# Designing a minibinder against a Flavobacterium DUF4595 protein

The starting design is a 64-residue minibinder with three helices, set against a largely strand-built face of a DUF4595 domain-containing protein from Flavobacterium.

Target: MKKQLFLFVVAAFTLASCSSEGSSENEANAVLPKTVSYKYSDSPGDNDFATMTYDGNKIVSAAYTESDKEIYTYTGNFITKIEDFAEEGNISSRNEITYENGKLKIDVLTEIAPTVTYISKRVYTYNANGTISFINYSVDPTTKVETKRSEGILTYVNGNLTSKVENFESYSYTKTYEYDAKNNPFKNILGFNLLIDHETSASLNNVTKLTTVYTREGNVTTNIFNSVYEYNDKAYPTKQTQTDDSESDEITEYTY

Starting binder: TEIERIASKIIEKVKKENLKDLESMILALYEVVFSKGFDPGSRFFPRLKAEFLKKVSKFLKKNK

Co-folded model of the target and the binder:
């Protein structure tokens, strides 16, 4: 079965709570997140805590107390590699990111477990109408043969990702986003504005509503996530409370 | 943890459906994520995937 899945969706998830933008706006000495706390009302045993380190506005690492550590590599002002390390120090994933004309062109994700290697490659095209198209491939780690798994379209409006449509052979997945007018916590991290498919990392503002639509064989599943924020005096979030249809809360807290 | 419980449920789905290859097992994870109302941008999901891949690794090793 050639149908497949998206490691780019997964790679974007590793940074999802760290969405950001901002090098083109260049708020030098600007607000950068120092810590992020994650609390799950229905599952407090899954709580986590991230500490971020920087070299100027370049992110060096995000260390998660209960899970993994992310290491960022820059080439000039571009993020060209993101590596995830498990607590025991083994690499668990790697994004290798290529740019063309200063824009994301190719993102290759390698995922590693002791007996498992899964490689995907996502290729981006910037359309004349302002949308961004992508094709996602799986890559055989031995033969290097690429197999198309999906394709889709990203739509940005006023600097925010408003929709992602992704079509697979047997199903589709669509995300739509609504935003506040306040600052994304990660907007001043150099190079995040170019990570256009890492969830909302390249968005200027904060998601207040996410709607997801999964369609398979005519069956449609819709989920809605609403977020309410508290802000500091510079209009950066200090607390996000996200609720879904099941009334469970995910609380994210930021320090700067 | 709920992360471990959900990952184990997906492994049971892999066994019940007799899925043999990594791509079909990863598809089973994403079917749960996309159809069951997980926020793909939440920090919860990459941890769920990491736990699931650990369980896939153990499952493949045990069946060899």
């Amino acid at each position: 079965m050639k149908k497949q899945l998206f490691l780019f969706v997964v790679a974007a998830f590793t940074l999802a709570s760290c969405s950001s933008e901002g090098s083109s706006e260049n708020e030098a000495n600007a607000v950068l997140p120092k810590t992020v706390s994650y609390k799950y009302s229905d599952s407090p045993g899954d709580n986590d805590f991230a500490t971020m380190t920087y070299d100027g506005n370049k992110i060096v690492s995000a260390a998660y107390t209960e899970s993994d550590k992310e290491i960022y590599t820059y080439t000039g002002n571009f993020i060209t590699k993101i590596e995830d390390f498990a607590e025991e120090g083994n690499i668990s994933s790697r994004n290798e990111i290529t740019y063309e004309n200063g824009k994301l062109k190719i993102d290759v994700l390698t995922e590693i477990a002791p007996t498992v290697t899964y490689i995907s490659k996502r290729v981006y095209t910037y359309n004349a109408n302002g949308t961004i198209s992508f094709i996602n491939y799986s890559v055989d780690p031995t033969t290097k043969v690429e197999t198309k798994r999906s394709e889709g379209i990203l739509t940005y409006v006023n600097g925010n990702l408003t929709s992602k449509v992704e079509n697979f052979e047997s199903y589709s997945y669509t995300k739509t986003y609504e935003y506040d007018a306040k600052n994304n916590p990660f907007k001043n991290i150099l190079g995040f504005n170019l990570l256009i498919d890492h969830e909302t990392s390249a968005s200027l503002n904060n998601v207040t509503k996410l709607t997801t639509v999964y369609t398979r064989e005519g069956n449609v599943t819709t989920n809605i996530f609403n977020s309410v924020y508290e802000y500091n005096d510079k209009a950066y979030p200090t607390k996000q409370t996200q609720t879904d249809d099941s009334e469970s809360d995910e609380i994210t807290e930021y320090t700067y | 943890t709920e992360i471990e419980r959900i990952a184990s449920k997906i492994i049971e789905k892999v066994k019940k459906e007799n899925l043999k290859d990594l791509e079909s097992m990863i598809l089973a994870l994403y079917e749960v994520v996309f159809s069951k109302g997980f926020d793909p941008g939440s920090r919860f999901f990459p941890r769920l995937k990491a736990e699931f891949l650990k369980k896939v690794s153990k499952f493949l090793k045990k069946n060899k």

The binder's N-terminus rests against target D46. Helix 2 runs from target Y118 to an aromatic patch of F168, Y171, Y173 and Y214, while helix 3 meets the target's acidic D48, D68 and E111. All structures and outcomes here are computed, with binding judged from modelled complexes and never measured. Each trial mutates the incumbent, the best design so far.

## Helices 2 and 3 and the N-terminus

What does E23D/Y30I/F45Y/K49F do? Binder E23 touches target Y118, S138 and R149, Y30 and F45 lie against target L5 and F13 respectively, and K49 forms a salt bridge with target E111.

The variant is predicted to bind more weakly and is dropped. D23 holds only target R149, I30 touches target L5 and Y171, and Y45 finds no stable partner. F49 meets target V10 and E111 but cannot pair charges. Any of these changes could be responsible.

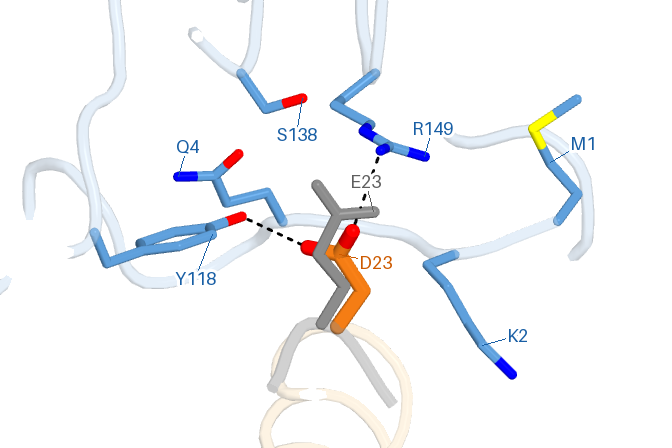
E23D near target Y118, S138 and R149, with the old side chain gray, the new one orange and target residues blue. Dashes in these pictures mark polar contacts in a single prediction; some don't hold up in repeat predictions, and the text doesn't count them.

How does E2K/I26V/S42T/L53F fare? Binder E2 makes backbone hydrogen bonds with target S43 and D46, I26 leans on target Y118, S42 hydrogen-bonds to target E250, and L53 touches target E111.

By the model, this design is more likely to bind, and it becomes the incumbent. In a shifted pose, K2 adds a salt bridge to target D42, V26 stays on target Y118, T42 lies against target E250, and F53 spans target E111, V116 and Y118. The charge pair and the broader aromatic contact are plausible contributors, though neither is tested alone.

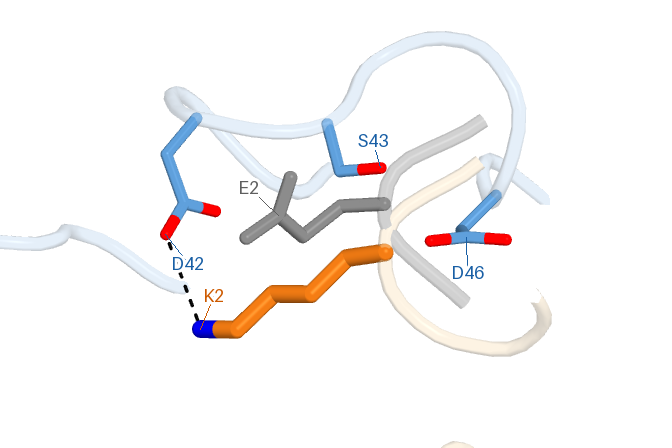
E2K beside target D42, S43 and D46.

What about K49F alone, replacing a lysine that lies along target E111 and pairs with its charge?

Predicted binding is far weaker, so K49 stays. F49 touches target L109 and E111, the pose moves, and binder T1 loses target D46. A phenyl ring probably cannot make up for the salt bridge.

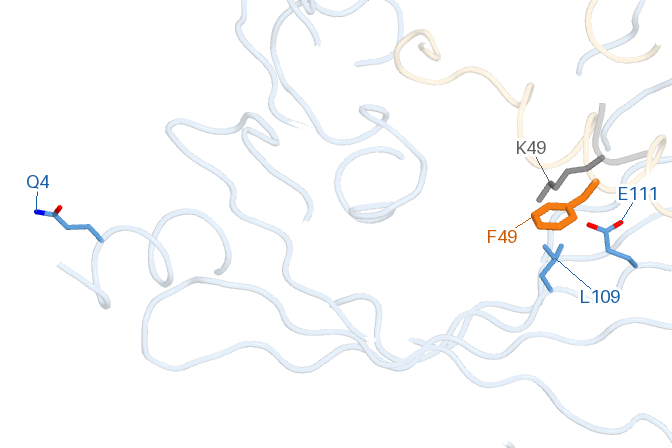
K49F with target L109 and E111.

What follows from E23K, where the glutamate hydrogen-bonds to target Y118 and forms a salt bridge with target R149?

The model makes binding much less likely, and E23 is kept. The variant cannot be placed reliably, so its contacts are unknown. Swapping attraction to target R149 for repulsion is a likely cause.

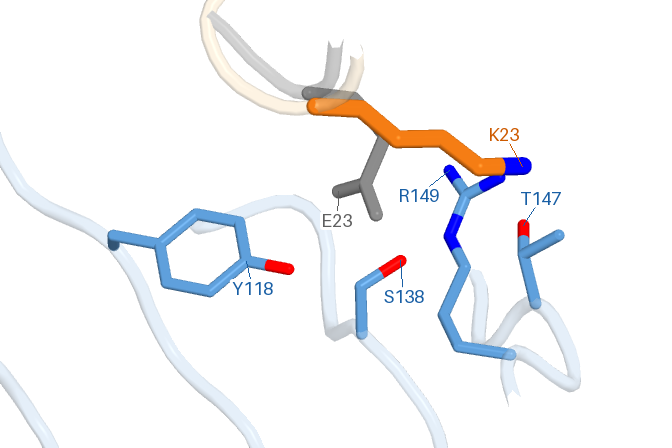
E23K laid onto the earlier design's pose, with target Y118, S138 and R149.

## Helix 3

How does R43Y behave? The arginine rests on target Y38 and Y64 and pairs with target D48, D68 and E70.

This variant is predicted to bind much more weakly and is set aside. Y43 has no lasting target contact, and the binder shifts, losing hydrogen bonds to target D46. The acidic cluster appears to need a positive partner.

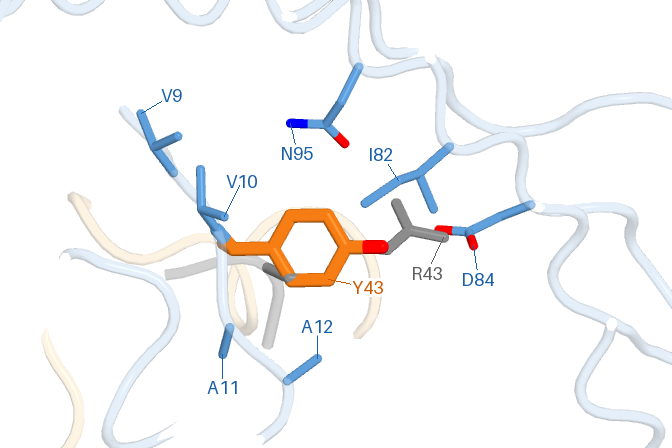
R43Y, with the old binder laid onto the new pose, and target residues including I82, D84 and N95.

What does S57T change, given that the serine hydrogen-bonds to target T115, including its backbone?

The design is less likely to bind, by the model, so serine remains. T57 touches target P114 in place of those bonds, and binder K61 loses target T115. Threonine's extra methyl may keep its hydroxyl from the right position against this loop.

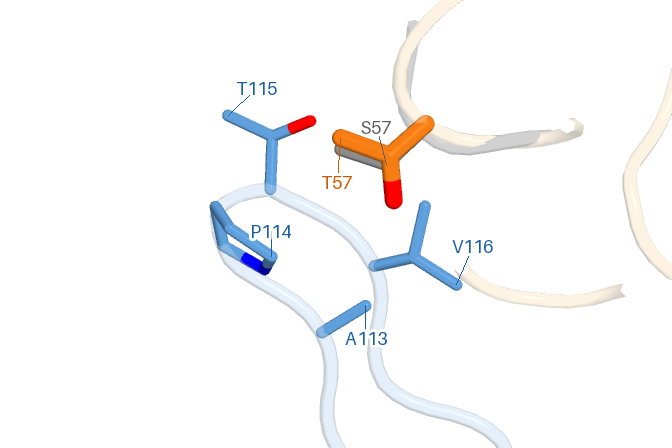
S57T beside target A113, P114, T115 and V116.

## Helix 2 and the following loop

What happens with L27R, where the leucine only grazes target Y171?

Tighter binding is predicted, and R27 joins the incumbent. Its own contacts do not explain why, since it sits near the like charge of target R149. The benefit may be indirect: among other small rearrangements, binder E31 now lies against target Y171.

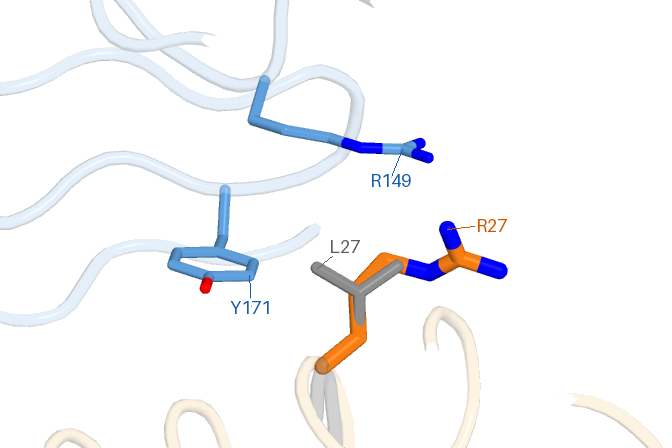
L27R with target R149 and Y171.

And F38Y, at a loop position that just brushes target Y173 and F225?

The model finds binding more likely, so Y38 is carried forward. It has no persistent target contact itself, but the pose shifts. Binder D39 gains a hydrogen bond to target Y173 and a salt bridge to target K175, while binder R47 loses its pairing with target D48. A better-seated loop may account for the gain.

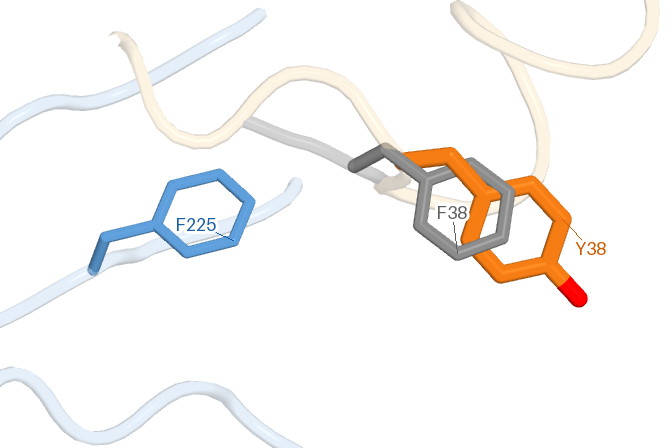
F38Y near target F225.

What does E23D do by itself, shortening the side chain that engages target Y118 and R149?

Predicted binding is about the same, and the incumbent stands. D23 only skims target Y118 and S138, without the salt bridge. Set beside E23K, this suggests that a negative charge here, or avoiding a positive one, matters more than the exact contacts.

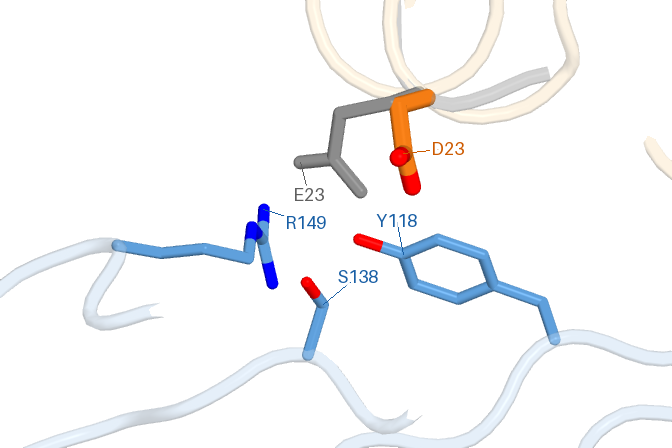
E23D with target Y118, S138 and R149.

## Across helices 2 and 3

What comes of A50K, where the alanine has no regular contact with the target?

The design is about as likely to bind as before, by the model, and A50 stays. K50 pairs with target D68 and D84 and touches target A86 and S92, while binder S57 loses its hydrogen bond to target T115. That loss, or the cost of burying charges, may offset the new salt bridges.

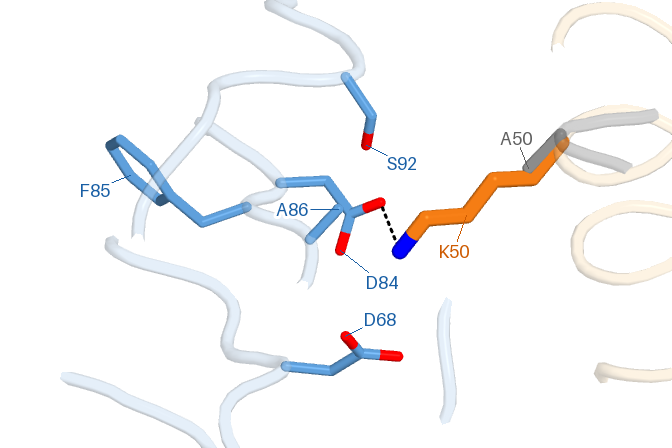
A50K among target D68, D84, A86 and S92.

How does V26I/E31Y/P40L/T42G turn out? Binder V26 touches target Y118, E31 meets target Y171 and pairs with R216, P40 contacts target F225 and Q242, and T42 hydrogen-bonds to target E250.

It is predicted to bind far more weakly and is discarded. I26 keeps target Y118, but Y31 trades the salt bridge for contact with target Y214, and L40 and G42 hardly reach the target. The pose shifts and binder T1 lets go. Losing proline and adding glycine could loosen the loop, though no mutation is isolated.

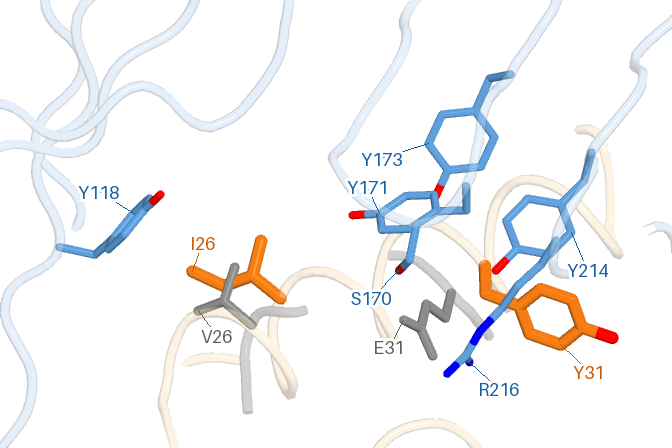
E31Y and V26I with target Y118, Y171, Y214 and R216.

What is the effect of L22Q, where the leucine sits on target V116 and Y118?

Predicted binding hardly changes, so L22 remains. Q22 keeps target V116 and exchanges the Y118 contact for a hydrogen bond to the backbone of target T117, apparently an even trade.

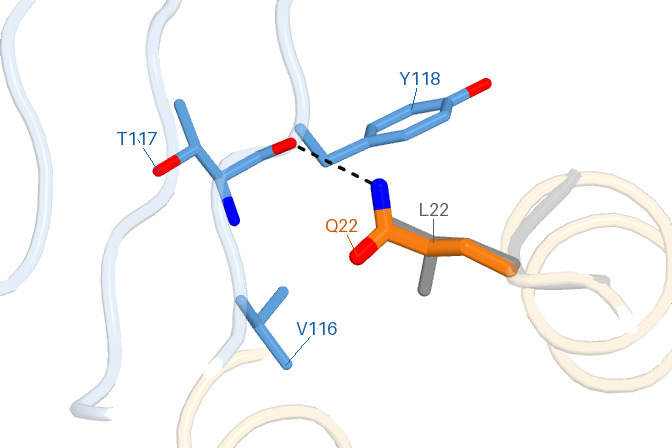
L22Q beside target V116, T117 and Y118.

## The aromatic patch and other contacts

What does T1F/V26W/F34V/P40L do? Binder T1 holds target G45 and D46, V26 touches target Y118, F34 nestles in the aromatic patch, and P40 meets target F225 and Q242.

Binding becomes far less likely, by the model, and the incumbent is retained. No dependable pose emerges. Valine may underfill the patch and tryptophan may crowd target Y118, but the effects cannot be separated.

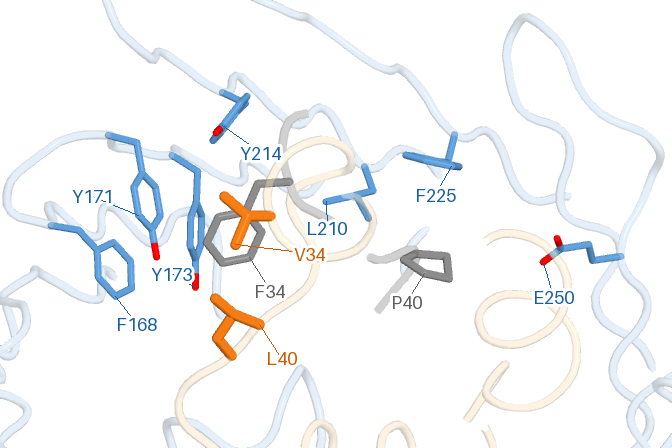
F34V and P40L with target F168, Y171, Y173, Y214 and F225.

What about F34Y/R43E/F44Y/R47Y? Binder F34 occupies the patch, R43 pairs with target D48 beside Y38 and Y64, F44 rests on target Y40, and R47 hydrogen-bonds to target Y40 and the D46 backbone.

The prediction is much weaker binding, so none is adopted. The model offers no trustworthy placement. Removing both arginines and putting glutamate by an acidic surface is a reasonable suspect, although the added hydroxyls could also matter.

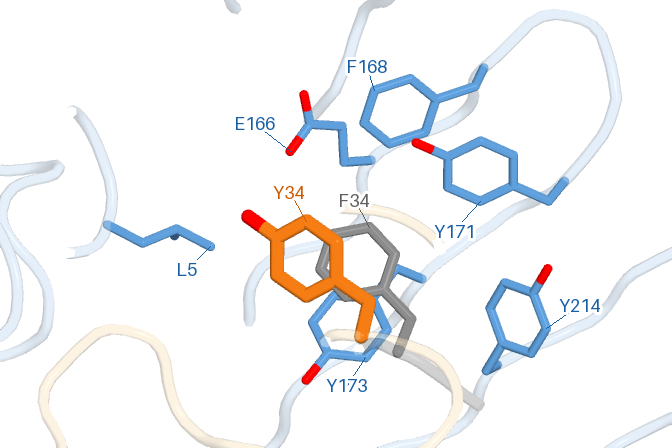
F34Y with target F168, Y171, Y173 and Y214.

How does L22S/F34M/R43M/F53L compare? Binder L22 and F53 both cover target V116 and Y118, F34 sits in the patch, and R43 pairs with target D48.

This variant is much less likely to bind, by the model, and is rejected. S22 loses target Y118, M34 misses target Y214, M43 retains only target Y38, and L53 makes just glancing contact. Thinner packing and the lost charge probably add up.

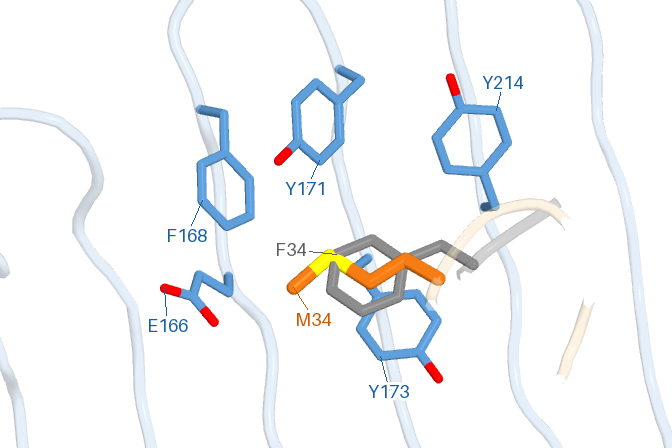
F34M with target F168, Y171, Y173 and Y214.

## What the target asks of a binder

The best design carries E2K/I26V/L27R/F38Y/S42T/L53F. It has a confidently modelled interface and is predicted to bind far more tightly than the start.

Final binder: TKIERIASKIIEKVKKENLKDLESMVRALYEVVFSKGYDPGTRFFPRLKAEFFKKVSKFLKKNK

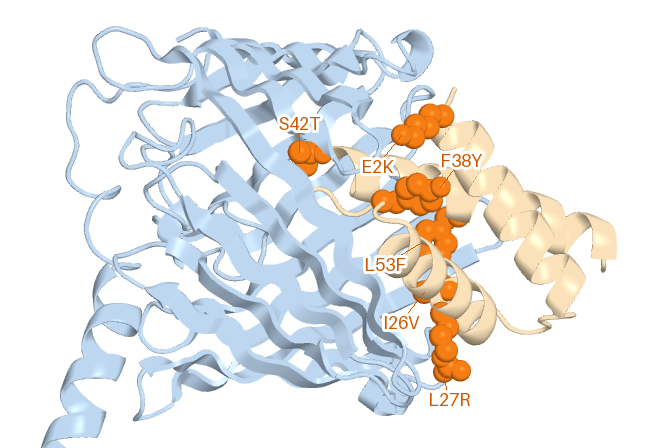
The final complex, with the target pale blue, the binder pale orange and side chains that differ from the start as orange spheres.

The predictions favor matched charges: binder R43 by target D48, K49 against target E111, and an acid at binder position 23 near target R149. They also prefer a small serine at 57 by target T115, and binder R27 and Y38, which seem to help indirectly.

On evidence from combined mutations only, they favor binder F34 in the aromatic patch, F53 over target V116 and Y118, K2 by target D42, E31 by target R216, and P40 and T42 in the loop. Binder positions 22 and 50 tolerate the polar replacements tried. The models argue against lysine at 23, threonine at 57, and aromatic rings in place of the positive charges at 43 and 49.